Nanobody mutations against a DinB-like domain-containing protein

The target was a DinB-like domain-containing protein from Chloroflexota.

Target sequence: MVNNQKSAEKLLKEGEKTELYFSSLMEHEWQICVYFDKKEWQIKDVLAHFISAEKAFLVLFDNIKKYGLGSPEDFSINEFNNSQVEKMKDIEIADLIKLFHVTRAQTINWVNGLAKEDMEKTGRHPAMGEAKLGEMVKMIYLHNQMHLQDVRSSINIYDGKQKNIQAINTDK

Starting nanobody: QVQLVESGGGLVQPRGSLRLSCAASGFSIRFAQVSWYRQAPGKEREMVSTINFDGSSTNYSDSVKGRFTISRDNAKNTVYLHMNSLKPEDTAVYYCNANSWPYNPWGQGTQVTVSS

In silico complex, binder last:
Amino acid sequence: MVNNQKSAEKLLKEGEKTELYFSSLMEHEWQICVYFDKKEWQIKDVLAHFISAEKAFLVLFDNIKKYGLGSPEDFSINEFNNSQVEKMKDIEIADLIKLFHVTRAQTINWVNGLAKEDMEKTGRHPAMGEAKLGEMVKMIYLHNQMHLQDVRSSINIYDGKQKNIQAINTDK
Amino acid sequence: QVQLVESGGGLVQPRGSLRLSCAASGFSIRFAQVSWYRQAPGKEREMVSTINFDGSSTNYSDSVKGRFTISRDNAKNTVYLHMNSLKPEDTAVYYCNANSWPYNPWGQGTQVTVSS
């Protein structure tokens, strides 16, 4: 059983870790590519995605709380994500970090306002399928951590390629 | 390298049984809905069954209800399709698909042939 006070505390802690991680990135790292499906996503696009996805999830969760519905069966998660990231392409990095902070604060405020029985309400999540609201709230920060694993991997691959390029040039 | 691999297909007599496995590697299915589809020769791919992230909710097409059971073992990163009371109409290549954005991978498929 998920306690909404504990969930709000976890959202805060994981949000601070996520925000601190992005704030620690070097200027050149923000342009490293993470995903290559039809459209390239740079690390900055991953941050934009965290913002748009969390706002969309809050709308979804409020709908489930009130009506017990969930995401439509024909919802295109890929089209939504790509559209939202494109809309945010021109937002400066510092402003994206501020938007993430504000967005997480809104999520925490919403979660703190839930009644105990609300956490047990169910609906359709676009990735999880049928799930309880309490489990979907956890997914907000788990979703961040899952993408951050890909971000860290992409940085490691990039660093390794730079080392190999330097080694080839030096040996020739 | 995100991958799903189906296994367990084969040739079986009518009213027989098979268990298909869909094993994931390079990603976790822990938070993903997984689905089985099938495609018979000359036909469009059709949904067979779905299972939500923790197995608490399952759905079946009308053609397989009561005969097929979908299940998952998240510790083994694997989804199963137990097929009972098999009919010649169940002959198809069976595919699994996971809602694991951004790739949403498909397996290569496993052939099930029910002799007539």

All structures and binding outcomes here were computed, and none came from an assay.

1. Variant F53R/Y103E on the binder (numbered sequentially, not by an antibody scheme): predicted affinity fell sharply relative to the parent sequence, here the starting nanobody. In CDR2, F53 had rested against target M128, A131 and E135, sharing a backbone hydrogen bond with M128. In CDR3, Y103 had only grazed target Y35. The variant could not be placed reliably, perhaps because arginine suited that partly nonpolar patch poorly.

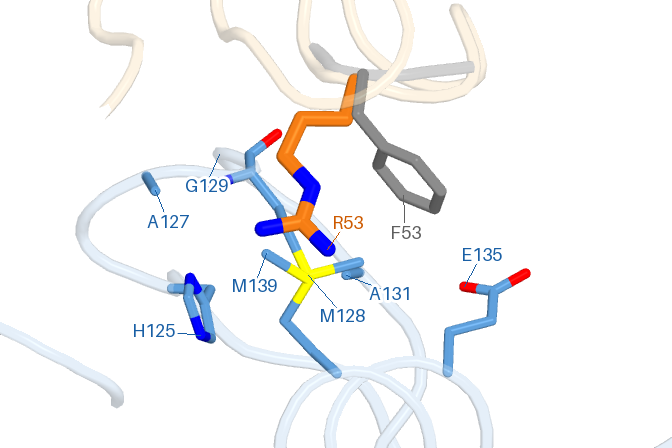
F53R laid onto the parent's pose near target M128, A131 and E135, with the old side chain gray, the new one orange and target residues blue. Dashes in these pictures mark polar contacts in a single prediction; the text goes by what most predictions agree on, which may be fewer bonds.

2. Note on N52I/N99K: predicted binding went down steeply. Binder N52 in CDR2 and N99 in CDR3 had hydrogen-bonded to the target backbone at E130 and P126, respectively. Isoleucine's side chain cannot make such a bond, and lysine adds length and charge, but without a credible pose neither explanation could be checked.

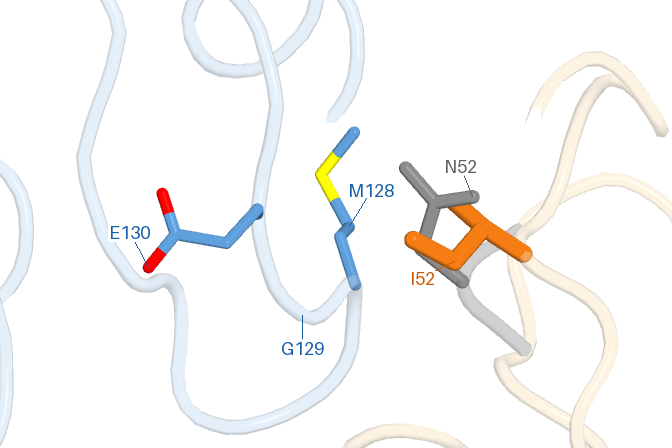
N52I beside target M128, G129 and E130.

3. Next to the parent sequence, the A32S/F53Y variant was predicted to bind better, and both mutations were carried forward. In CDR1, serine skimmed target A127 just as alanine had. Y53 kept the backbone bond to target M128 and the packing against M128 and A131, while the E135 contact disappeared. These contacts did not explain the gain.

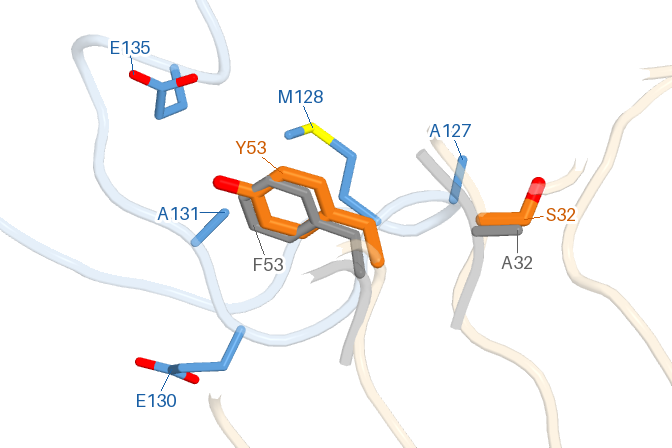
F53Y and A32S with target A127, M128, A131 and E135.

4. The binder bearing F31G/P102Y/N104S underperformed the parent sequence in the predictions. Glycine removed the CDR1 ring that had covered target M139, L142 and M146, and S104 lost asparagine's hydrogen bond to target N78. Y102 kept proline's contact with target Y35 and added H147, while binder W101 changed partners. Uncovering the hydrophobic helix surface was a plausible cost, though it was not tested alone.

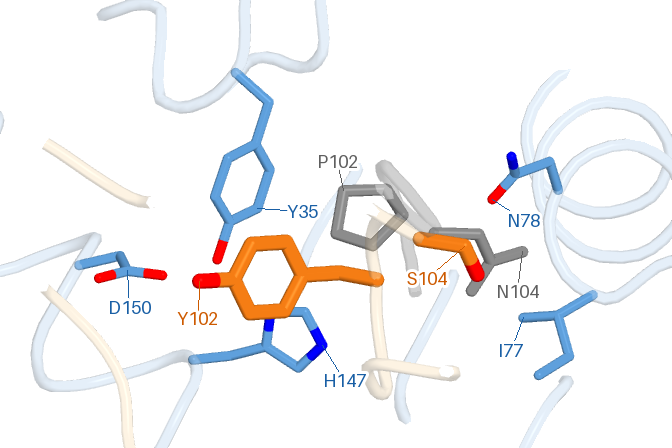
P102Y and N104S with target Y35, N78 and H147.

5. Variant N99L/P102G/Y103D: modelled affinity roughly matched the parent sequence, which was retained. L99 still lay against target A127 but lost the bond to P126. G102 traded target Y35 for a backbone hydrogen bond to N78, and D103 gave up tyrosine's packing with target Y35 and D37. The pose shifted, taking binder W101 from target W41, H49 and I77 toward H125, A127 and M139, which may have offset the losses.

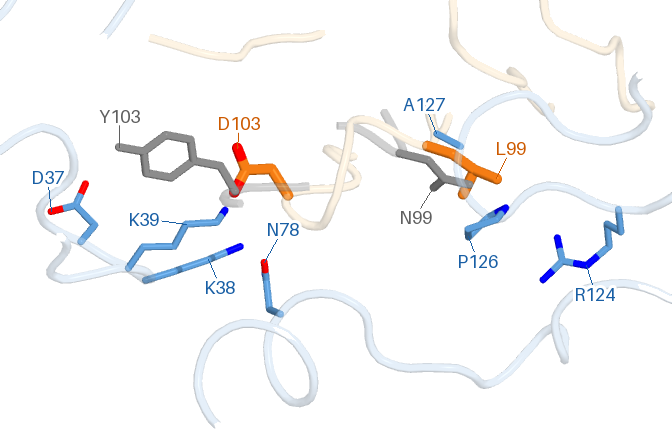
Y103D and N99L with target D37, N78, P126 and A127.

6. Note on S32L/Y53S/P102V: computed binding dropped heavily, and no dependable complex emerged. Serine removed the ring that had met target M128 and A131, leucine added bulk near target A127, and valine replaced the loop-stiffening proline beside target Y35. Any of these could have contributed.

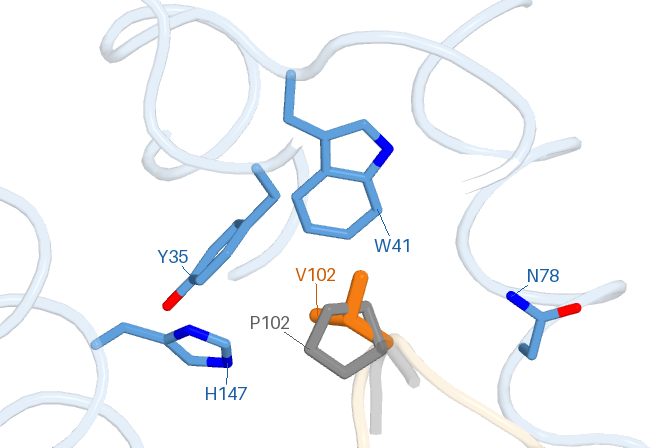
P102V among target Y35, W41, N78 and H147.

7. Next to the parent sequence, the W101M/P102R/Y103W variant bound better in the model and became the new parent. W101 had contacted target W41, H49, I77, N78, N81 and H147. The flexible methionine instead settled against target F57, A127, M139 and H143, a largely nonpolar group. R102 kept target Y35, took over W41 and H147, and formed a salt bridge with D37. The backbones of both new residues hydrogen-bonded to target N81, whereas W103 made only glancing contact. The gain probably reflected this joint rearrangement of CDR3.

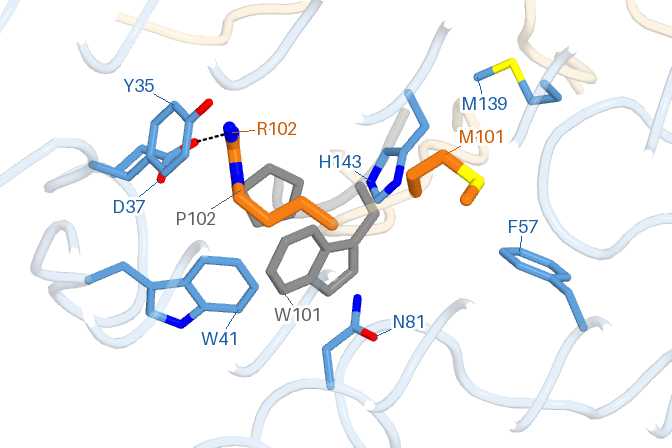
W101M and P102R with target Y35, D37, W41, F57, N81 and M139.

8. The binder bearing S32V/Q33L was predicted to underperform the parent sequence by a wide margin. Like glutamine, L33 made a backbone hydrogen bond with target A127 and lay against G129, while V32 only brushed target A127 and M128. Binder M101 lost its contact with target M139, but so small a change hardly explained the cost of these two CDR1 mutations.

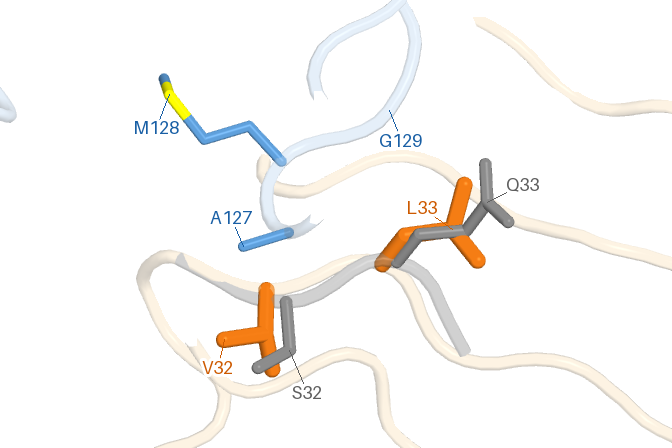
Q33L and S32V beside target A127, M128 and G129.

9. Variant S57P/S100R: expected affinity decreased greatly relative to the parent sequence, with no trustworthy pose. Both serines had made only faint contact, S57 in CDR2 with target E130, and S100 in CDR3 with target I77 and A127. Proline may have distorted the backbone, or arginine may have needed more room than was available.

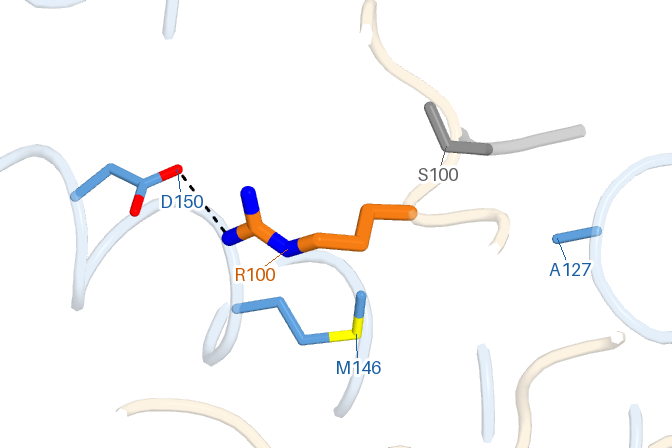
S100R with target A127, M146 and D150.

10. Note on N99D/R102T: predicted binding stayed about level, and neither mutation was kept. D99 lost the bond to target P126 but contacted I77 and A127. T102 gave up the salt bridge to target D37, stayed against W41 and H147, and hydrogen-bonded to H49 and H147. A small hydroxyl side chain seemed to offer another way of engaging this site.

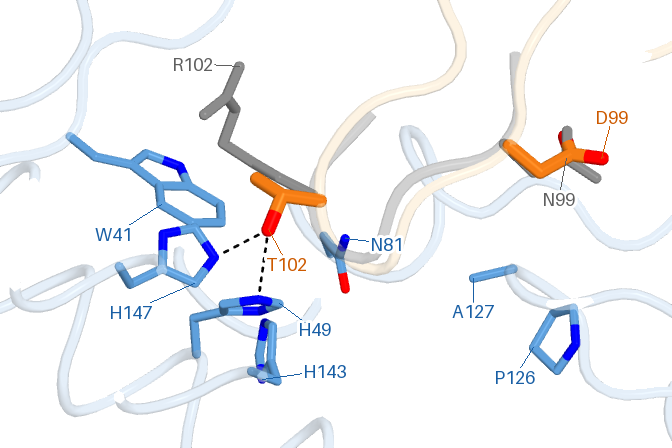
R102T and N99D with target W41, H49, P126, A127 and H147.

11. Next to the parent sequence, the Y53S/R102I variant was modelled as binding much more weakly, and its placement was uncertain. The ring against target M128 and A131 was gone, and isoleucine could not pair with target D37 as arginine had. Y53S had also featured in the collapse in trial 6, which suggested that the ring mattered, although position 102 changed both times.

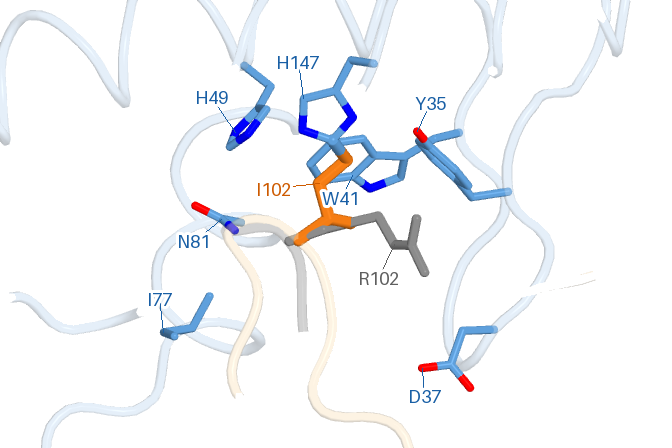
R102I among target Y35, D37, W41 and H147.

12. The binder bearing N99S/R102Q performed much like the parent sequence in the predictions and was not adopted. S99 touched target A127 without bonding to P126. Q102 preserved the packing against target Y35, W41 and H147 but lost the D37 salt bridge and the N81 bond. As in trial 10, filling this aromatic site appeared to matter more than carrying a charge.

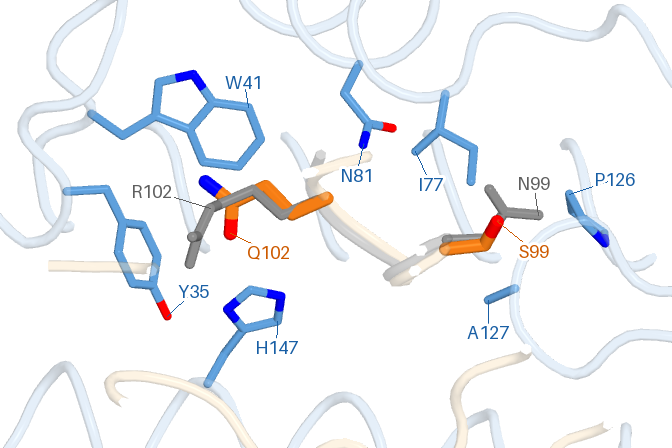
R102Q and N99S with target Y35, W41, P126, A127 and H147.

13. Variant S100L/R102W: computed affinity fell far below that of the parent sequence, and no convincing binding mode was found. Leucine enlarged the small residue near target I77 and A127, while tryptophan put a rigid ring where arginine had fitted among target Y35, W41 and H147. Crowding at either position was a reasonable guess, and at 100 it would echo trial 9.

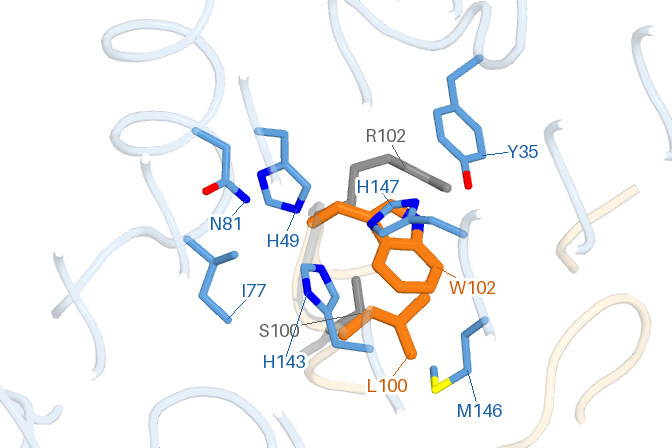
R102W and S100L with target Y35, I77, M146 and H147.

14. Note on Y53M/R102N/W103T: predicted binding went down drastically, leaving no reliable structure to inspect. W103 had contributed little direct contact, so the other mutations were likelier causes. Methionine lacked the flat ring that had met target M128 and A131, and asparagine may have been too short to reproduce the packing of arginine or glutamine.

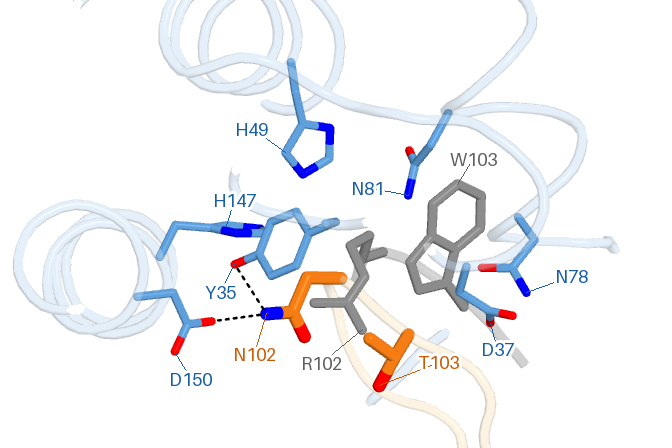
R102N and W103T with target Y35, D37, N78 and H147.

15. Next to the parent sequence, the S100T/W103S variant was expected to bind better, and both mutations were kept. T100 stayed in light contact with target I77 and A127. S103 nestled against target N78, which tryptophan had only skimmed, and binder M101 gained target H125. Shedding a bulky, little-used ring may have let CDR3 seat more closely, though threonine could also have shaped the loop.

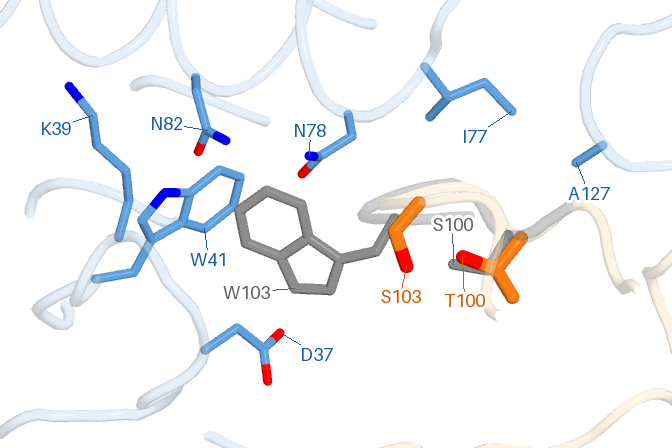
W103S and S100T with target D37, I77, N78 and A127.

16. The binder bearing Y53F/S103D was predicted to perform about like the parent sequence, which stayed in place. F53 kept tyrosine's interactions with target M128 and A131 and regained E135. D103 still met target N78 but brought a negative charge close to D37. Unless the two effects cancelled, the tyrosine hydroxyl mattered little.

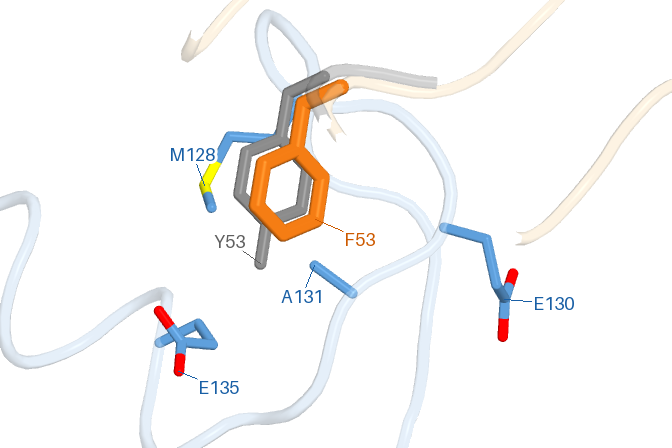
Y53F beside target M128, E130, A131 and E135.

The best design came from trial 15 and carried A32S, F53Y, S100T, W101M, P102R and Y103S. It was predicted to bind far better than the starting nanobody, with a confidently modelled interface.

Final sequence: QVQLVESGGGLVQPRGSLRLSCAASGFSIRFSQVSWYRQAPGKEREMVSTINYDGSSTNYSDSVKGRFTISRDNAKNTVYLHMNSLKPEDTAVYYCNANTMRSNPWGQGTQVTVSS

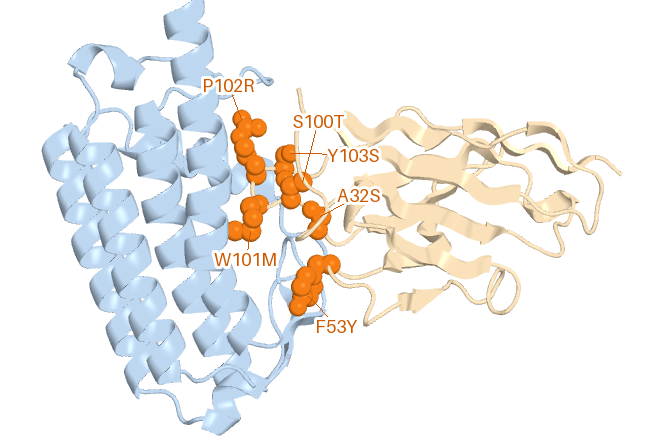
The whole final complex, with the target pale blue, the binder pale orange and side chains that differ from the start as orange spheres.

Overall, the predictions favored a binder that followed the backbone of the target's P126 to E130 stretch, hydrogen-bonding through binder Q33, N52, Y53 and N99, although the N99 bond appeared dispensable. They favored tyrosine or phenylalanine at binder position 53, and the best design kept F31 over target M139, L142 and M146. In CDR3, the preferred combination placed a flexible, hydrophobic M101 against target F57 and M139, R102 against target Y35, W41 and D37, and small polar residues at binder positions 100 and 103. Glutamine or threonine also seemed workable at 102.

The predictions disfavored variants with a nonaromatic residue at 53, a large one at 100, or valine, isoleucine, asparagine or an aromatic residue at 102. The same held for the S32V/Q33L pair and for variants containing F31G, N52I or S57P. Because every trial combined mutations, these preferences for individual positions remained inferences.